Scientist: The target is the putative restriction endonuclease domain-containing protein from Caulobacter sp. Root342: MQAVGILDNADRLELIDGLLLERPSETLAQTRMKAQLLRGLFAAAGDDINVIAGETLKLSPYNAPMPAFFLYDAEESLSSVDALTVGLVIDIATHGLASQSTTRAELYAHHGVRDYWVVDPDHRVTAVHRRPVEGRYREISAHGADDSVQALVLPALSLRLTHLKPIL

The starting antibody Fv, numbered sequentially along each chain, is: VH: QVQLKESGPGLVAPSQSLSITCTVSGLPLSLAAMNWVRQPPGKGLEWLGMIYRSGKTYYNSTLKSRLSISKDNSKSQIFLKMNSLQTIDDARYYCVRSKIIGPIILYWGQGTLVTVSA VL: QAVVTQESALTTSPGETVTLTCRSSTGAVTEFHLPNWVQEKPDHLFTGLIGATDFRVPGVPARFSGSLIGDKAALTITGAQTEDEAIYFCALWYDNQFVFGGGTKLTVL

Predicted structure:
Amino acid sequence: MQAVGILDNADRLELIDGLLLERPSETLAQTRMKAQLLRGLFAAAGDDINVIAGETLKLSPYNAPMPAFFLYDAEESLSSVDALTVGLVIDIATHGLASQSTTRAELYAHHGVRDYWVVDPDHRVTAVHRRPVEGRYREISAHGADDSVQALVLPALSLRLTHLKPIL
Amino acid sequence: QVQLKESGPGLVAPSQSLSITCTVSGLPLSLAAMNWVRQPPGKGLEWLGMIYRSGKTYYNSTLKSRLSISKDNSKSQIFLKMNSLQTIDDARYYCVRSKIIGPIILYWGQGTLVTVSA
Amino acid sequence: QAVVTQESALTTSPGETVTLTCRSSTGAVTEFHLPNWVQEKPDHLFTGLIGATDFRVPGVPARFSGSLIGDKAALTITGAQTEDEAIYFCALWYDNQFVFGGGTKLTVL
């Protein structure tokens, strides 16, 4: 598989409802936001919280999406992290926040992910999704770039987009 | 199997300091968040503080000036020190493991009884 | 300064569903209070049951569930059993510390 080019993008494959799907290529705005978030998340997480980028999060036998980041208690093994033990999942929007939020948000809510953020790199707005009930988030809030957003189950971790180091 | 065992002095004179040790087995202490909780005789629970795997500490704000929590990862031990004990500090003292996520309270030791005798 | 309030005692029968509640003096209990539930059985045997509102600690029977109901945290025991007779404490997270409620004595007759 890898020798025939199909697996050349293996690091960007995710499993959604039993289907292997390739994530879209990142825009420049997404790449910059990802770099800014990576630095800011590592600084905020310290030694007690692991920050993982570019890896699948196994939610079920048929669902292993690849969020931009997921964060969990450093006590847990990466191989055992799942919907119940993950503390925060972060995506970076590709094409319109509403479209991605609907499809991805339902996937994470169905599996009980308590705290799901989608960062829109163009409008610099963070959509925060909480209270997953029957496949839908009951609380969805939008936060501007100058708002401090605190993680729900990682309360020492907060992020403000205007405080992140610019990438030119 | 995670096991938590408290060891303390039993009896402490008024105005003296309390030192309690919790020995942790079945889990590397460098991976754990740990708490101290006490229960006075016939009463409810009072959270005293916690120490994260990194060594960062948080304390009950009403008792903070009298408390110190520390650990020794190489000995798998967590320590509670409390100064200026009075009879109101009579309690069973518990070592408690939690997750940092949450935090979520998980496992408790059996506790050690401390009496402040006049 | 926050005070966490629970029912002092409740009685139920085997097979019945019972709900214990936990209230904050500061206002409505939200997910940010990260409610925890702890069971105390005789001889000082304490066990964590639920944390972060509804996370069941591994090994805890499925009849125990956590939720937010109105302005309170709740522990529900669906199909109570005689061994569920115990004292149940809730703990709420305020900023960087837990505050425990006074505990609810559950009797199962």

Colleague: All structures here, and all verdicts on binding, are computed rather than measured.

Scientist: The first candidate is VL L34F+D54F. VL Leu34 rests against the target's Val153, and VL Asp54 forms a salt bridge with its Arg114. Is this a predicted improvement?

Colleague: No, a large regression, with no reliable pose. Losing the charge pair could explain it, as could crowding by either ring.

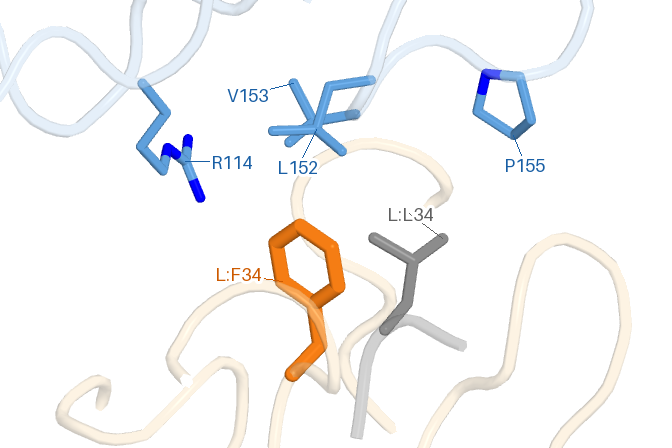
VL L34F near the target's Arg114 and Val153, with the old side chain gray, the new one orange and target residues blue. These views use one predicted model apiece and draw its polar contacts as dashes; some don't hold up in repeat predictions, and the text doesn't count them.

Scientist: Take VH R97N+I101V+G102W, all in CDR-H3. Arg97 pairs with the target's Glu75, Ile101 contacts its Tyr72, Asp73, Val153 and Leu154, and Gly102 hydrogen-bonds to Val153, backbone to backbone. Would that be expected to raise or lower binding?

Colleague: Lower it sharply, most likely. No convincing complex emerges. Asparagine lacks the charge, and tryptophan may not fit where the backbones meet.

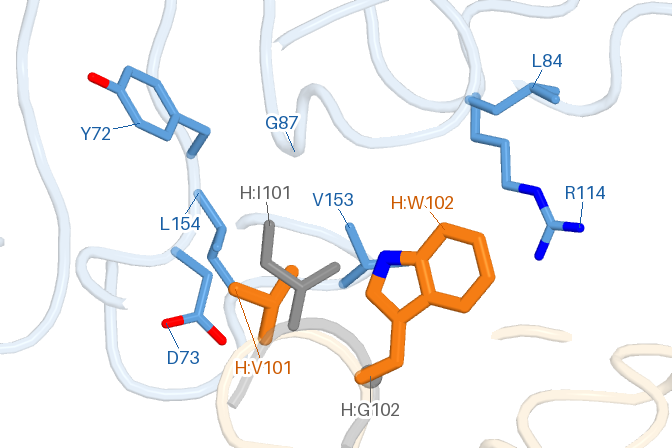
VH I101V+G102W near the target's Asp73, Val153 and Leu154.

Scientist: Rate VH L31R+R97Y for predicted affinity. Leu31 only grazes the target's Glu75, Arg97's partner.

Colleague: Strongly negative, most likely, and the pose is uncertain. A new arginine in CDR-H1 apparently cannot stand in for the old one.

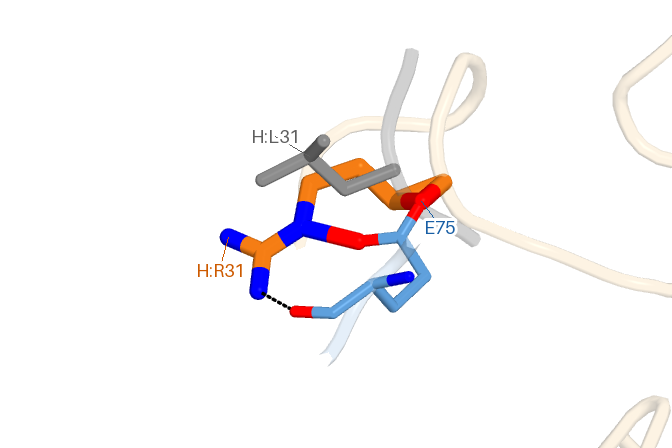
VH L31R beside the target's Glu75.

Scientist: Would you expect VH L31Y+Y58V with VL D54R to loosen the hold? The VH residues brush the target's Glu75 and Ala156, respectively, and VL Asp54 pairs with its Arg114.

Colleague: Yes, the predicted hold loosens greatly, leaving no trustworthy pose. Facing one arginine with another is a plausible cause, though the VH changes may contribute.

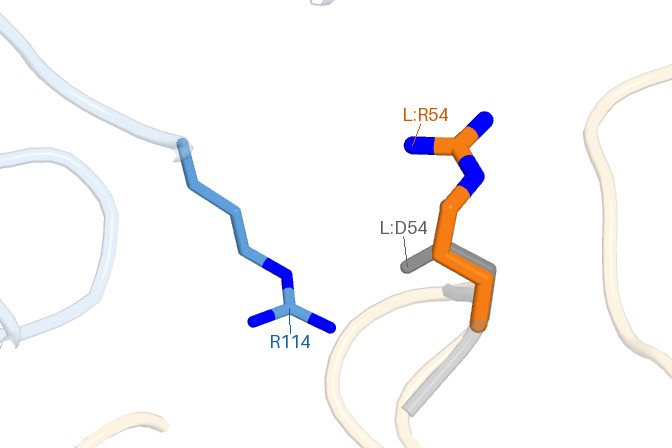
VL D54R, laid onto the earlier design's pose, beside the target's Arg114.

Scientist: Say whether VH S54T+VL F55W raises predicted binding. VH Ser54 hydrogen-bonds to the target's Asp48 through both side chain and backbone, while VL Phe55 lies against its Leu84 and Arg114.

Colleague: It doesn't; it lowers it. Threonine touches Asp47 and Asp48 without those bonds, and tryptophan loses Leu84. VH Arg53 gains a salt bridge to Asp48, seemingly too little compensation.

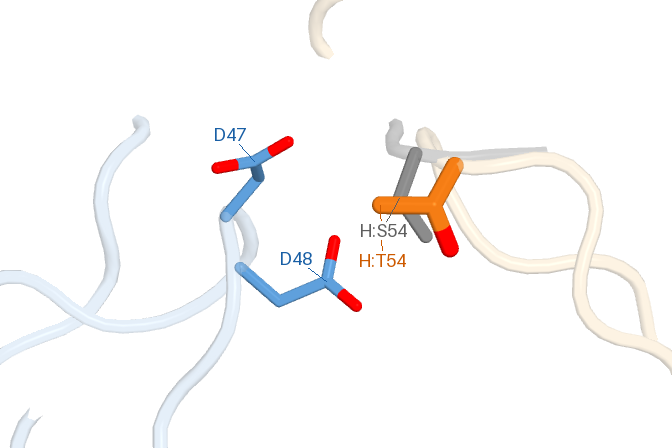
VH S54T beside the target's Asp47 and Asp48.

Scientist: VH Tyr52 leans on the target's Asp48. VL Glu31 contacts its Leu152 and forms a salt bridge with its Arg131. Does VH Y52W+VL E31I outperform the working design in the predictions?

Colleague: Yes, and it becomes the working design. Tryptophan extends to Ala156, isoleucine nestles against Arg130, Arg131 and Leu152, and VL Leu34 now reaches Leu152 too. Broader packing probably outweighs the lost salt bridge.

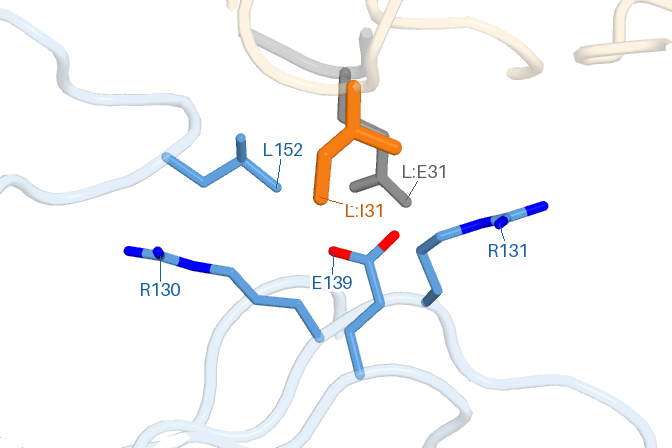
VL E31I among the target's Arg130, Arg131 and Leu152.

Scientist: Next is VH R53Y+S98G+I100V. Arg53 hydrogen-bonds to the target's Asp47 and Asp48 and touches its Ala74. Ser98 has no lasting contact. Ile100 sits against the target's Asp48 and Asp73, bonding to the latter through its backbone. Is predicted binding improved?

Colleague: No, it regresses badly, with no dependable pose. Removing a positive charge from this acidic patch may hurt, and glycine could slacken CDR-H3.

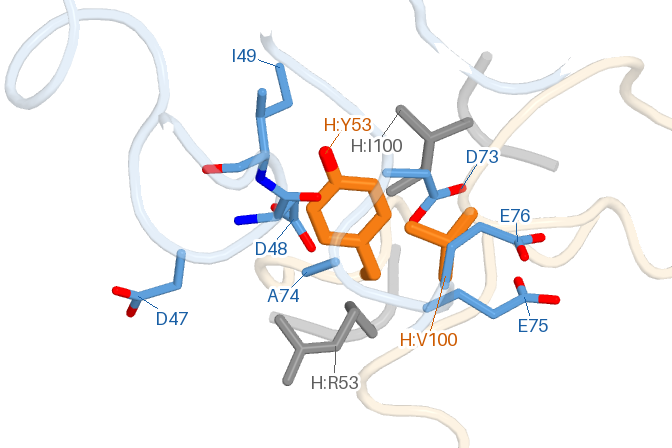
VH R53Y+I100V, laid onto the earlier design's pose, near the target's Asp47, Asp48 and Asp73.

Scientist: Should VH I100Y+VL W93G raise or lower modelled binding? VH Ile100 has those same contacts, and VL Trp93, in CDR-L3, covers the target's Pro155.

Colleague: Lower it considerably, most likely; the model finds no settled arrangement. Glycine removes a whole ring from against the proline, which could be costly, but this pair alone cannot assign the blame.

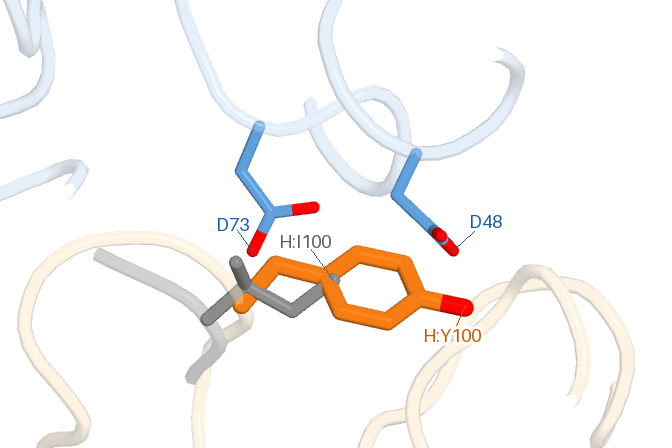
VH I100Y, laid onto the earlier design's pose, near the target's Asp48 and Asp73.

Scientist: How does VH A32M with VL I31E+A52M rate for predicted affinity? VH Ala32 skims the target's Glu75, VL Ile31 contacts its Arg130, Arg131 and Leu152, and VL Ala52 scarcely reaches its Arg114 and Val153.

Colleague: Positive, most likely, so all three are carried forward. VL Met52 lies against Arg114 and Val153 and adds a backbone hydrogen bond to Arg114. VH Trp52 gains Pro155, and VH Lys99 pairs with Glu75. Some packing elsewhere is lost, VH Met32 remains marginal, and VL Glu31 sits near the target's like-charged Glu139. Filling the space at VL 52 is a plausible source of the gain.

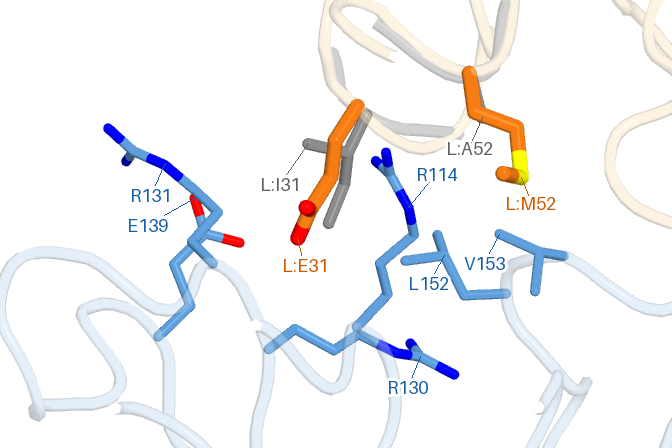
VL I31E+A52M near the target's Arg114, Arg131, Glu139 and Val153.

Scientist: VH Pro103 hardly touches the target's Pro155, and VL Glu31 contacts its Arg131 and Leu152. Would you expect VH P103L+VL E31D to loosen the hold?

Colleague: No, it is predicted to tighten it, and this becomes the working design. Leucine settles onto Pro155, while the shorter aspartate keeps only Leu152 and clears Glu139. Added hydrophobic contact, reduced repulsion or both could be responsible.

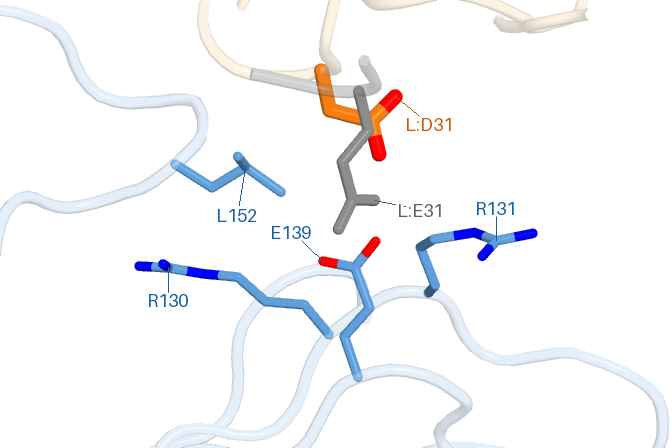
VL E31D near the target's Arg131, Glu139 and Leu152.

Scientist: Does VH M32I+S54D+I100L raise predicted binding? Met32 grazes the target's Glu75, Ser54 bonds to its Asp48, and Ile100 contacts its Asp48 and Asp73.

Colleague: It doesn't; it lowers it. Ile32 stays marginal, and Leu100 keeps the backbone bond but loses packing against Asp73. VH Asp54 replaces hydrogen bonds with a like charge beside Asp48, which probably repels it. VH Trp52 loses its contact with Asp48, and VH Arg53 its backbone bond there.

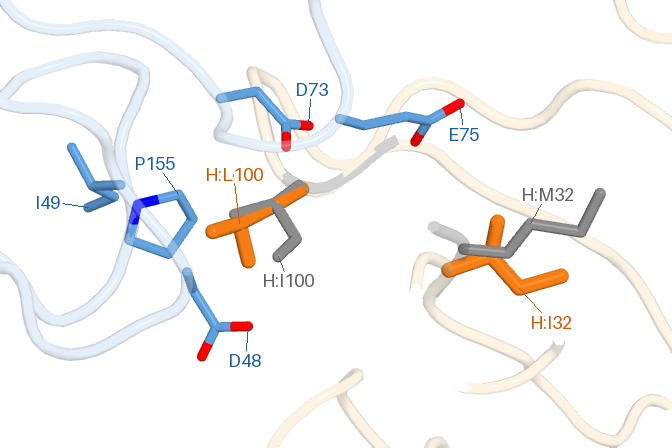
VH I100L+M32I near the target's Asp48, Asp73 and Glu75.

Scientist: Consider VH I100Y+VL F32E. VH Ile100 meets the target's Asp48 and Asp73, and VL Phe32 its Arg130, Gln150 and Leu152. Does this outperform the working design in the model?

Colleague: No, they perform alike, so neither change is kept. Tyrosine adds Ile49 and hydrogen-bonds to the backbone of Leu154 and Pro155. Glutamate pairs with Arg130 but gives up Gln150, and VH Ile101 loses Thr85 and Leu154. Gains and losses may cancel. Since tyrosine can fit here, VL W93G looks the likelier cause of the earlier drop.

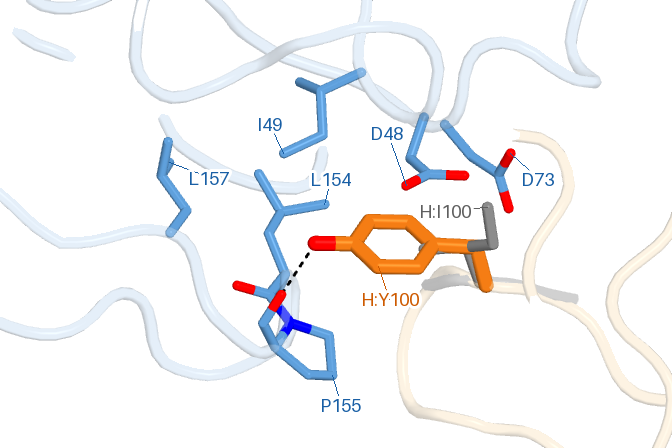
VH I100Y among the target's Asp48, Asp73, Leu154 and Pro155.

Scientist: Is VH I100V+I101L a predicted improvement? Ile100 touches the target's Asp48 and Asp73, and Ile101 its Asp73, Thr85, Val153 and Leu154. Both make backbone bonds to Asp73.

Colleague: No; predicted binding is neither better nor worse, and the isoleucines stay. Valine sheds its packing and leucine loses Leu154, yet both backbone bonds survive, so those may matter more than exact side-chain shape.

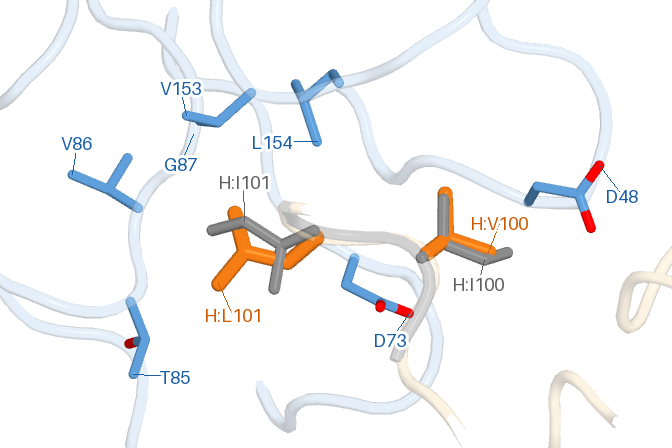
VH I101L+I100V near the target's Asp73, Thr85 and Val153.

Scientist: Would VH S54L+I100N be expected to raise or lower binding? It replaces the serine bonded to the target's Asp48 and the isoleucine against its Asp48 and Asp73.

Colleague: Lower it steeply, most likely. Leucine touches only Asp47, while asparagine keeps Asp48 and the backbone bond to Asp73. VH Arg53 loses Ala74 and its backbone bond to Asp48. New salt bridges, from VH Arg53 to Asp48 and VL Asp31 to Arg131, apparently cannot replace the lost hydrogen bonds and packing.

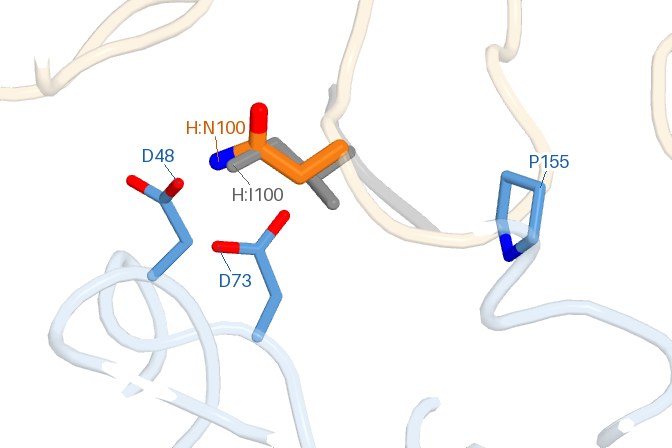
VH I100N near the target's Asp48 and Asp73.

Scientist: Rate VH R97H+VL M52V for predicted affinity. VH Arg97 pairs with the target's Glu75, and VL Met52 contacts its Arg114 and Val153.

Colleague: Negative, most likely. Histidine, usually neutral, offers Glu75 only a hydrogen bond. Valine keeps both contacts but loses the backbone bond to Arg114. Either loss could account for it.

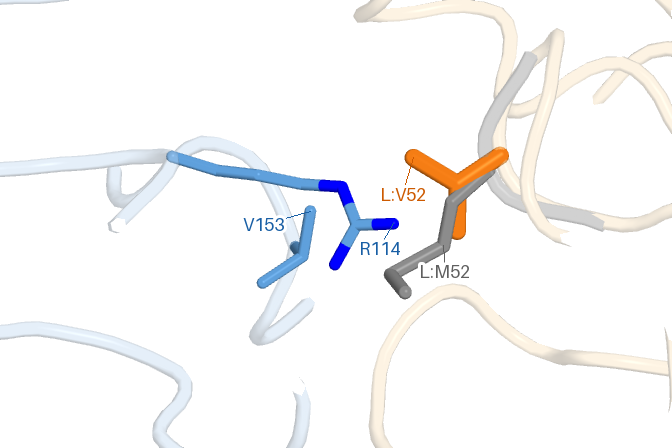
VL M52V beside the target's Arg114 and Val153.

Scientist: Would you expect VH L31T+S54R to loosen the hold? Leu31 brushes the target's Glu75, and Ser54 bonds to its Asp48.

Colleague: Yes, it loosens in the prediction. Threonine stays peripheral. Arginine forms a salt bridge with Asp47 but abandons Asp48, and VH Ile101 loses its backbone bond to Asp73. A close fit seems to count for more here than opposite charge.

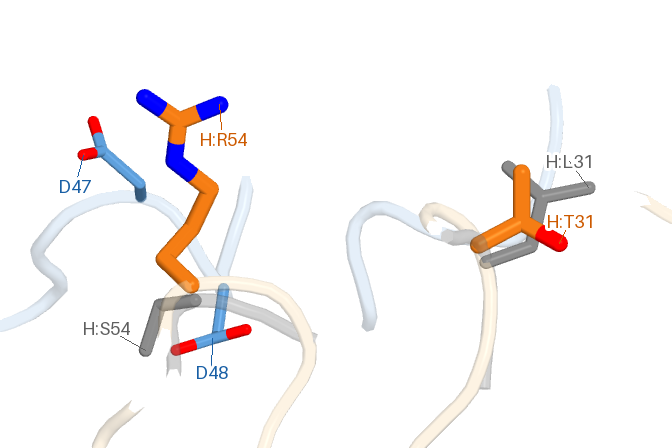
VH S54R+L31T near the target's Asp47 and Asp48.

Scientist: Which design comes out best overall?

Colleague: The one carrying VH A32M+Y52W+P103L and VL E31D+A52M, predicted to bind far better than the start, with a confidently modelled interface: VH: QVQLKESGPGLVAPSQSLSITCTVSGLPLSLMAMNWVRQPPGKGLEWLGMIWRSGKTYYNSTLKSRLSISKDNSKSQIFLKMNSLQTIDDARYYCVRSKIIGLIILYWGQGTLVTVSA VL: QAVVTQESALTTSPGETVTLTCRSSTGAVTDFHLPNWVQEKPDHLFTGLIGMTDFRVPGVPARFSGSLIGDKAALTITGAQTEDEAIYFCALWYDNQFVFGGGTKLTVL

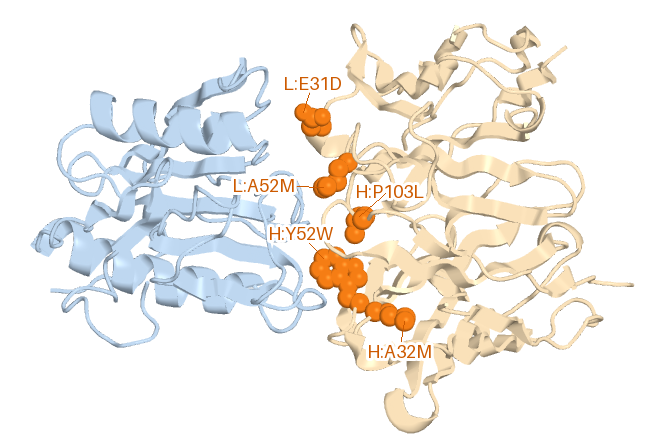
The final complex, with the target pale blue, the binder pale orange and side chains that differ from the start as orange spheres.

Scientist: What does this target want from a binder?

Colleague: Changes always came in groups, so single-position lessons are inferences. The predictions favor VH Arg97 and Lys99 facing the target's Glu75, VL Asp54 facing its Arg114, and VH Arg53 and a small Ser54 hydrogen-bonding to its Asp48. VH 100 to 102 anchor CDR-H3 through backbone bonds to Asp73 and Val153, with some latitude for hydrophobic side chains at 100 and 101.

They also favor bulky nonpolar groups along the target's Leu152 to Ala156: VH Trp52 and Leu103, and VL Leu34, Met52 and probably Trp93. VL 31 needs no salt bridge. They weigh against replacing VH Arg97, VH Ser54 or VL Asp54, putting bulk at VH Gly102, or setting like charges against Asp48 or Arg114.